# Fitting a nanobody to a Flavobacteriaceae toxin

The nanobody covers one face of a helix on a Flavobacteriaceae toxin, along with the turn that follows it and a neighboring strand. This surface mixes charged and amide side chains with exposed leucines.

Target sequence: MGNYKLSSRATVDISDIYMYGINKFGVKLSKSYVLELHQNLNLLIKHKELWRPAFYIKNGLFKYSYKSHIIFFVEDEHFVFISRILHKTMDFRSHL

Starting nanobody: QVQLQESGGGLVQAGGSLRLSCAASGSTISRNLVTWYRQAPGKQREWVATMLSGGTKYYASSVEGRFTLSRDNAKNTVYLQMNSLKPEDTAVYYCNLETVTREYWGQGTQVTVSS

Here is the predicted structure of the unmutated complex.
């Protein structure tokens, strides 16, 4: 089974997503969203056919879409490194 | 303690439909990741479709548009509706349930699509 690692910024991104969701939609919906987000991280490391290139931002960068967010990551020798998890309306170049 | 039981497989002519069921005990499907895989004789196990805990669904490109996931939380069961079946869909179909720490597999149900 493959592994993934979160960057320090991606860890903060998840926390921000959770806190924003609590304020906007309540604890139940925010918790469900973040749980599904983690399930997507496990899914993407198992099924490369879900990967989409984001080379227009940075060579070697991949993306994976989940609802309102895009997971940006690179493949290392033995794991997937999650760079950022950004809202789809953000300017990705300024954050990557 | 977690057990998965697939059912609904069988013999069907090309273009036909089948609905597979994966009934779980010992764990709640709506809090976990449920995946269907299939394996034809002499081939590697192939990902078919995944349902996330919140109901989000993903499909392999080979089945997208033809196969549909659904679930019944009261029966703790995930369904795979397979339409427009082709001979290349012939395989043993396995249900997989993934918790945070572990994976569980069913015994499989045979689907055979004749030309």

All structures and binding effects here are computed, not measured. Numbering runs sequentially along each chain, without an antibody scheme. Each candidate makes a substitution in the running best, initially the starting nanobody, and is compared with it.

## CDR2 along the helix

Binder T50 rests against target L43. What happens with T50V?

Prediction: The modelled interface deteriorates, and no reliable pose emerges. Valine is similar in size, so threonine's hydroxyl may matter.

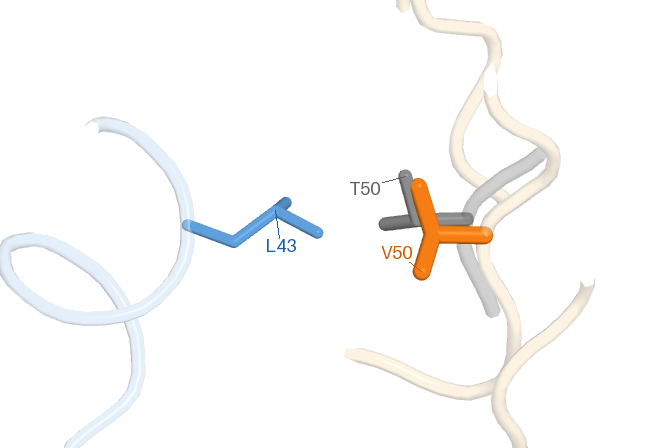
T50V beside target L43, with the old side chain gray, the new one orange and the target blue. Dashes in these pictures mark polar contacts in a single prediction; the text follows the consensus of the predictions, so the two can differ.

The backbone of binder G54 hydrogen-bonds to target E36. How does G54N fare?

Prediction: It is expected to destabilize the complex. The binder's placement becomes uncertain, leaving no contacts to explain why.

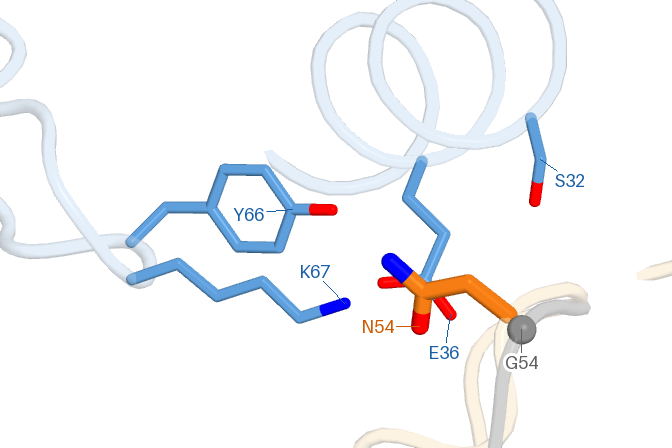
G54N laid onto the earlier pose, near target S32, E36, Y66 and K67.

Binder Y58 touches target N40 and L43, hydrogen-bonding to N40. What does Y58R do?

Prediction: The modelled interface improves, and Y58R is carried forward. Arginine keeps the L43 contact and hydrogen-bonds to target Y64 and the S65 backbone, while binder L52 gains contact with N40. Its long stem and polar tip probably let it span helix and strand.

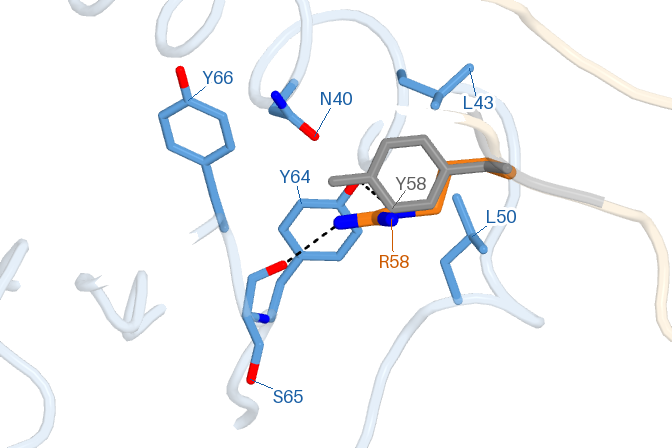
Y58R with target N40, L43, L50, Y64, S65 and Y66.

## CDR1 and CDR2 around the helix and strand

Binder L33, in CDR1, lies against target Q39. What follows from L33M?

Prediction: L33M is predicted to stabilize the complex and joins the running best. Methionine also meets Q39, so the contacts offer no clear explanation, though its flexible chain may fit more comfortably.

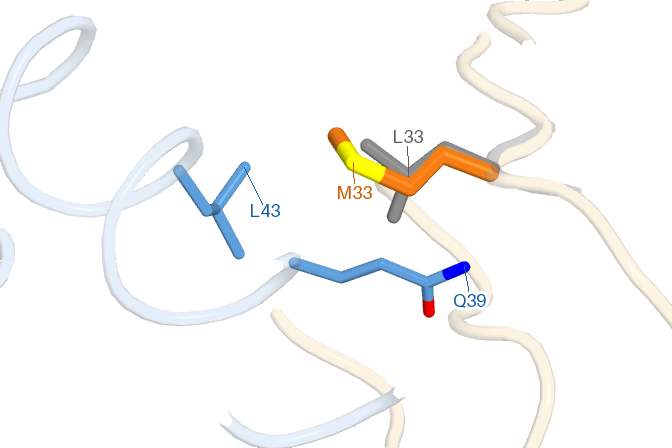
L33M beside target Q39 and L43.

Binder Y59 only grazes target E49. Does Y59N make a difference?

Prediction: The modelled interface is about the same, so Y59 stays. Asparagine has no lasting target contact, although binder M33 now reaches target L43. Position 59 appears peripheral.

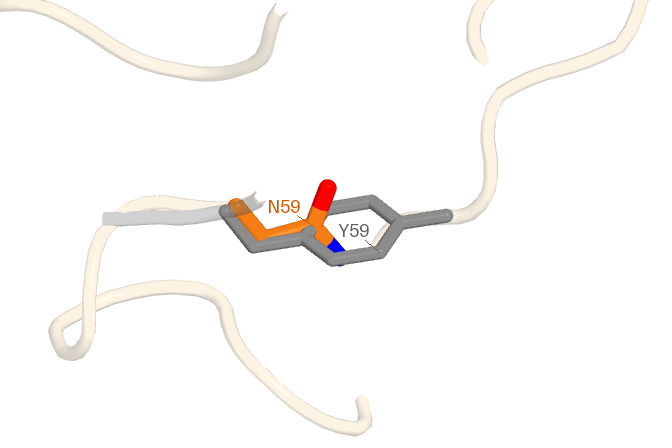
Y59N, with no target residue close enough to draw.

What if T50D replaces the binder threonine lying against target L43?

Prediction: The modelled interface deteriorates sharply, with no dependable pose. A charge beside leucine is probably costly to bury; since valine also loses, the site may want a small, neutral, polar group.

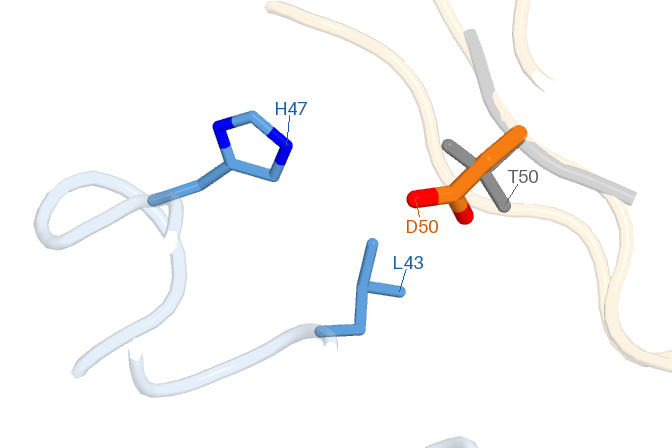
T50D laid onto the earlier pose, near target L43 and H47.

Binder L52 nestles among target E36, Q39 and N40. How does L52Q compare?

Prediction: Glutamine is predicted to destabilize the complex, despite hydrogen bonds to Q39, N40 and the E36 backbone. Binder R58 gains a bond to N40 but loses contact with target L43 and L50. The new bonds may not repay that lost packing and the cost of shedding water.

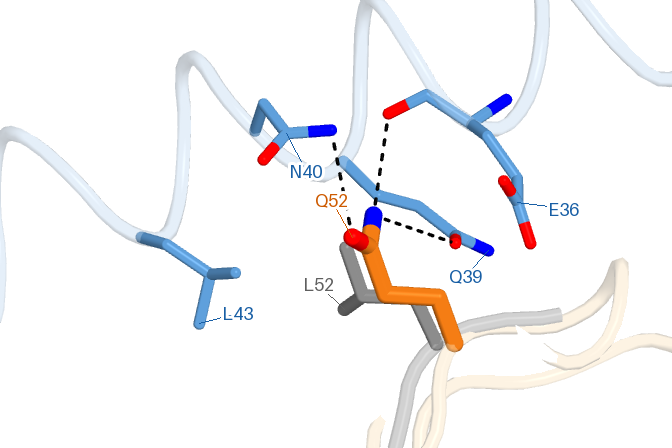
L52Q among target E36, Q39, N40 and L43.

Binder R58 lies across target L43 and L50 and bonds to Y64 and the S65 backbone. What comes of R58S?

Prediction: The modelled interface deteriorates greatly. Serine retains a hydrogen bond to Y64 but seems too short to cover the leucines or reach S65.

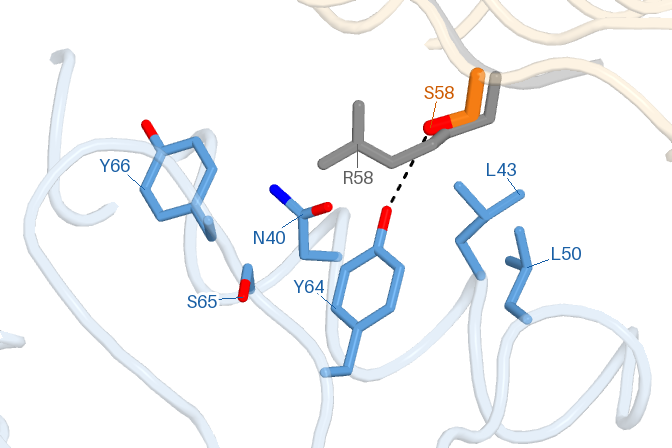
R58S with target N40, L43, L50, Y64, S65 and Y66.

Binder G54 meets target E36 through its backbone. What is the effect of G54S?

Prediction: It is expected to destabilize the complex. Serine adds a hydrogen bond to E36, and binder E103 pairs with target K46. However, binder G55 loses its E36 bond and L52 loses target Q39 and N40, suggesting that a small polar side chain here unsettles the loop.

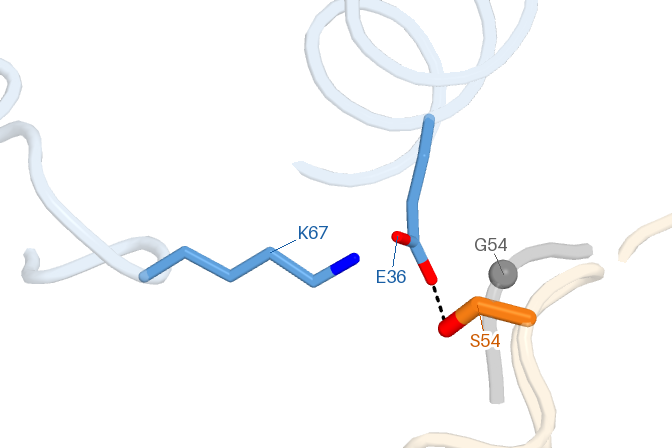
G54S near target E36 and K67.

## CDR3 at the end of the helix

Binder E98 forms a salt bridge with target K46. Where does E98V lead?

Prediction: The modelled interface deteriorates. Valine only brushes K46, and the missing charge pair is the likely cause.

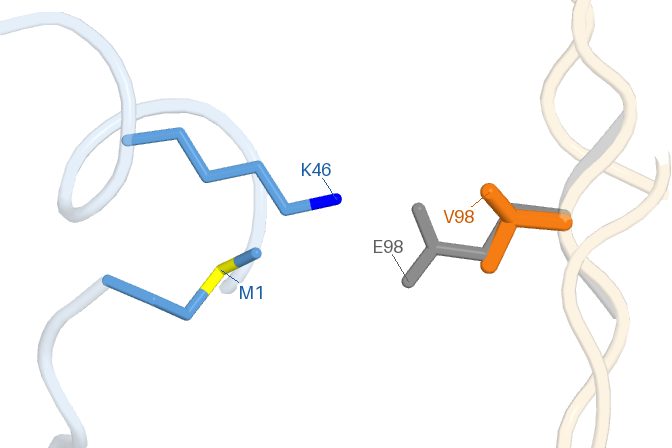
E98V with target M1 and K46.

Binder E103 pairs with target K46 in the starting design but has no steady partner in the running best. What about E103D?

Prediction: Little changes in the model, and E103 remains. The shorter acid also lacks a steady contact, so there is apparently little to gain or lose.

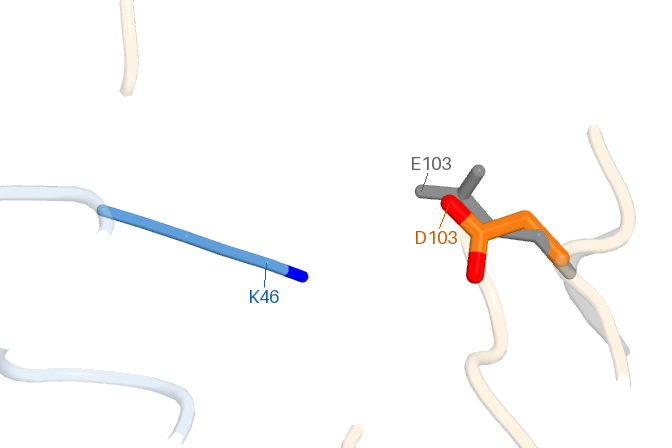
E103D near target K46.

## Around target Q39

Binder S53 hydrogen-bonds to target Q39 through both backbone and side chain. How does S53G turn out?

Prediction: The modelled interface holds roughly level, and S53 stays. Glycine preserves the backbone bond, suggesting that the hydroxyl is dispensable. Binder L52 and R58 lose some packing, while E103 regains its bridge to target K46.

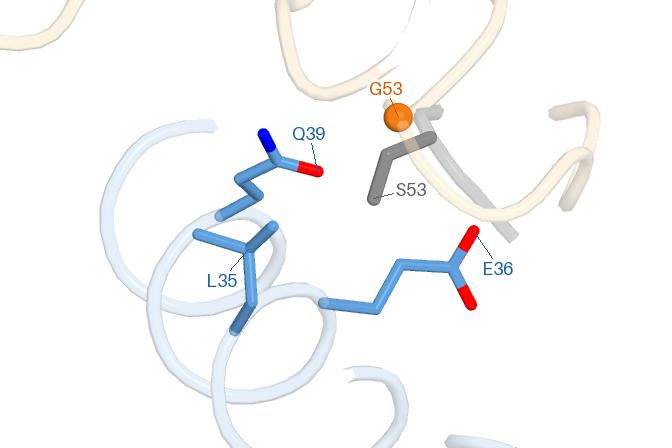
S53G with target L35, E36 and Q39.

Binder M33 leans on target Q39. What does M33Q bring?

Prediction: It is predicted to destabilize the complex severely. Glutamine makes only glancing contact with target Q39 and K46. Both leucine and methionine do better, which points to a need for nonpolar packing.

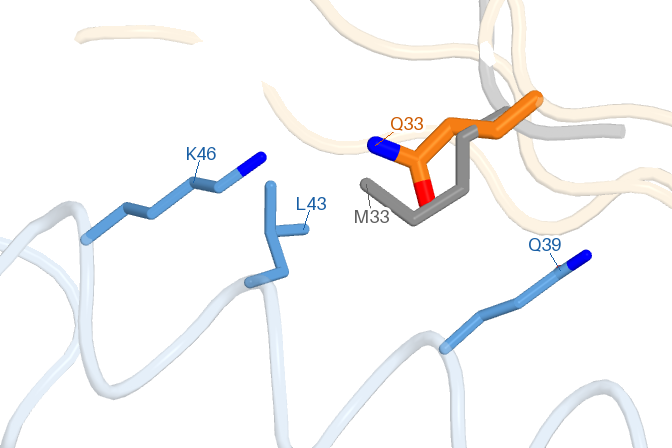
M33Q near target Q39, L43 and K46.

With binder S53 bonded to target Q39, what happens on making S53N?

Prediction: The modelled interface deteriorates markedly. Asparagine keeps the backbone bond and presses against target L35, E36 and Q39. The side-chain bond is gone, but glycine tolerates that loss, so crowding or burial of the amide is the likelier problem.

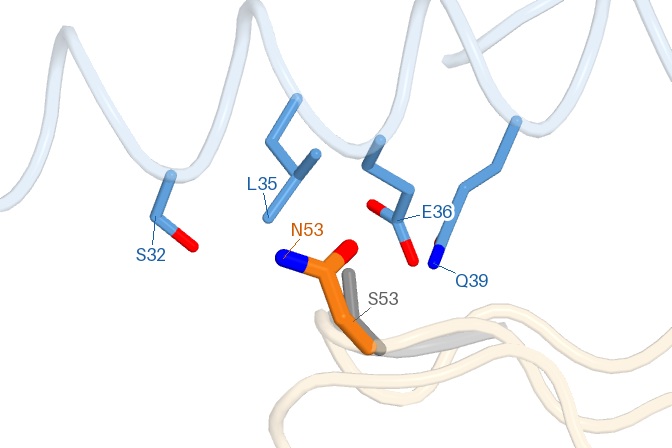
S53N among target S32, L35, E36 and Q39.

## The CDR2 turn beside target E36

Binder G54 offers target E36 a backbone hydrogen bond. What results from G54L?

Prediction: The modelled interface improves, making this candidate the running best. Leucine keeps the bond and settles against target S32 and E36, while binder M33 gains target L43. Nonpolar bulk seems to supply packing that serine and asparagine do not.

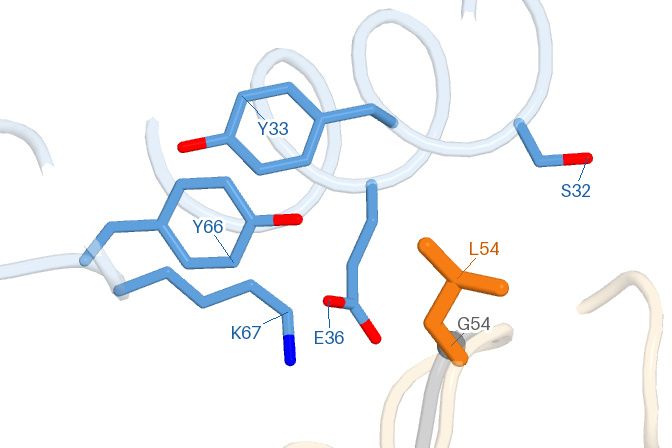
G54L with target S32, Y33, E36, Y66 and K67.

Binder L54 now covers target S32 and E36. How does L54F compare?

Prediction: Phenylalanine is expected to destabilize the complex. It keeps those contacts and adds target L29 and Y33, so the contacts alone do not explain the loss. The rigid ring may fit less comfortably.

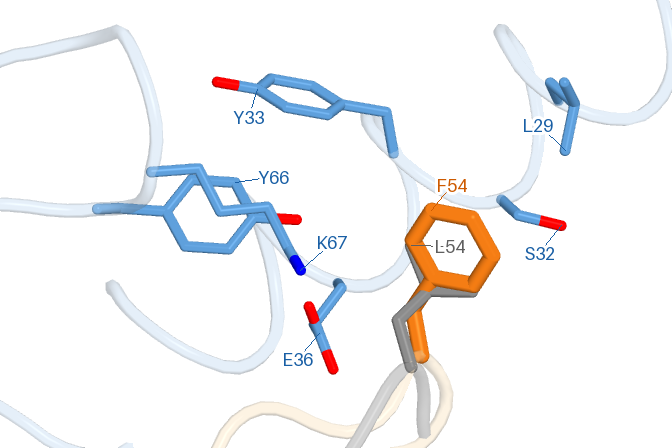
L54F with target L29, S32, Y33, E36, Y66 and K67.

Binder G55 also bonds to target E36 through its backbone. What does G55S change?

Prediction: The modelled interface is essentially unchanged, so G55 is retained. The bond survives and binder L54 reaches target K67; there appears to be room for serine, but no clear benefit.

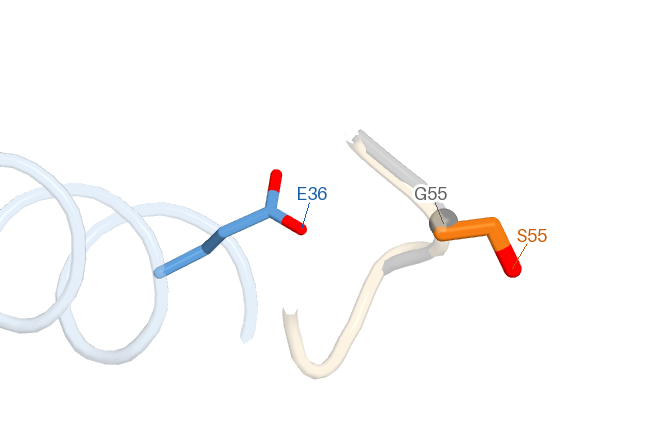
G55S beside target E36.

## Around target L43

Binder M33 now touches both Q39 and L43 of the target. How does M33Q fare in this setting?

Prediction: The modelled interface deteriorates. Glutamine loses L43 and only skims target Q39 and K46, again suggesting a preference for a nonpolar side chain.

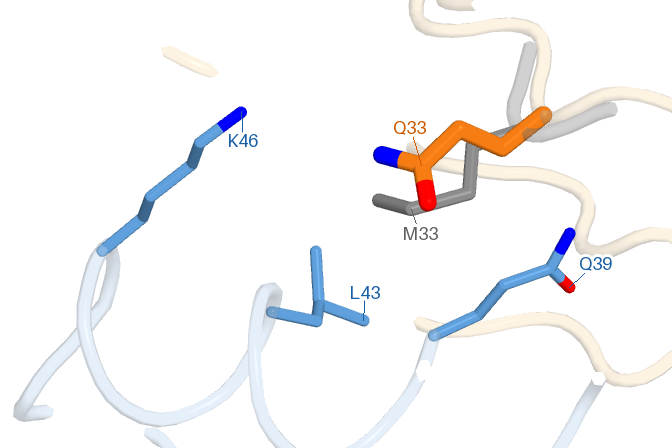
M33Q with target Q39, L43 and K46.

Binder R58 spans target L43, L50, Y64 and S65. What follows from R58L?

Prediction: It is predicted to destabilize the complex greatly, and no trustworthy pose remains. Leucine's side chain cannot hydrogen-bond to the strand. Taken with serine and tyrosine, this suggests that the site needs both flexible reach and a polar tip.

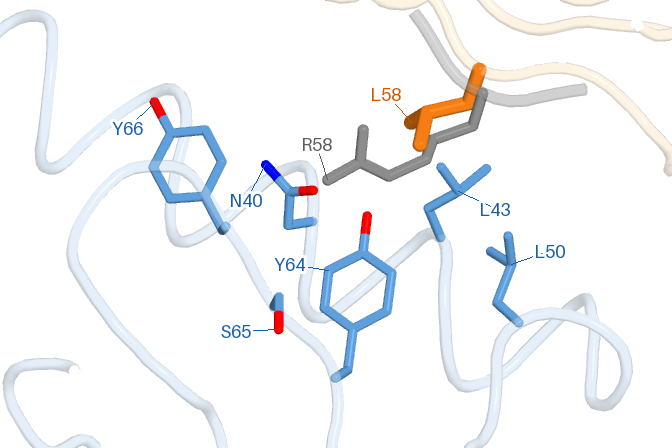
R58L with target N40, L43, L50, Y64, S65 and Y66.

## The whole interface

The overall best is L33M+G54L+Y58R, whose confidently modelled interface improves greatly on the start.

Final sequence: QVQLQESGGGLVQAGGSLRLSCAASGSTISRNMVTWYRQAPGKQREWVATMLSLGTKRYASSVEGRFTLSRDNAKNTVYLQMNSLKPEDTAVYYCNLETVTREYWGQGTQVTVSS

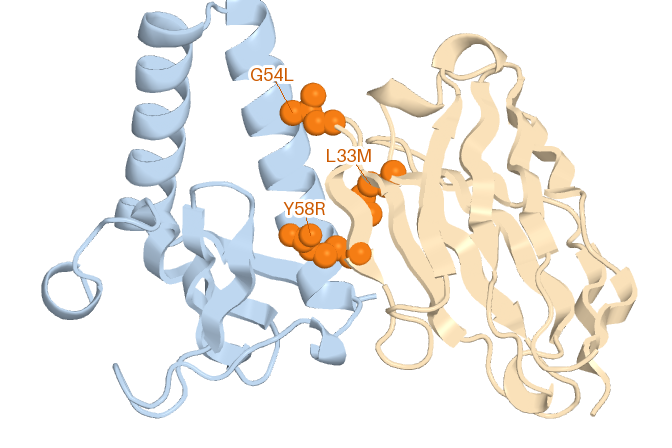
The final complex, with the target pale blue, the binder pale orange and the side chains of L33M+G54L+Y58R as orange spheres.

The predictions favor a binder whose CDR2 backbone, from positions 53 to 56, hydrogen-bonds to target Q39 and E36, with nonpolar side chains around it: methionine at 33 and leucines at 52 and 54. Arginine at binder position 58 links target L43 and L50 to the strand, threonine suits position 50, and an acid at 98 pairs with target K46. Binder W47, never varied, covers target H47, E49 and L50.

They also favor keeping binder position 53 small, while the substitutions tried at 55, 59 and 103 matter little. They argue against glutamine at 33 or 52, valine or aspartate at 50, small polar residues or phenylalanine at 54, a shorter side chain at 58, and losing the charge at 98. On this surface, extra contacts alone do not ensure a better modelled interface.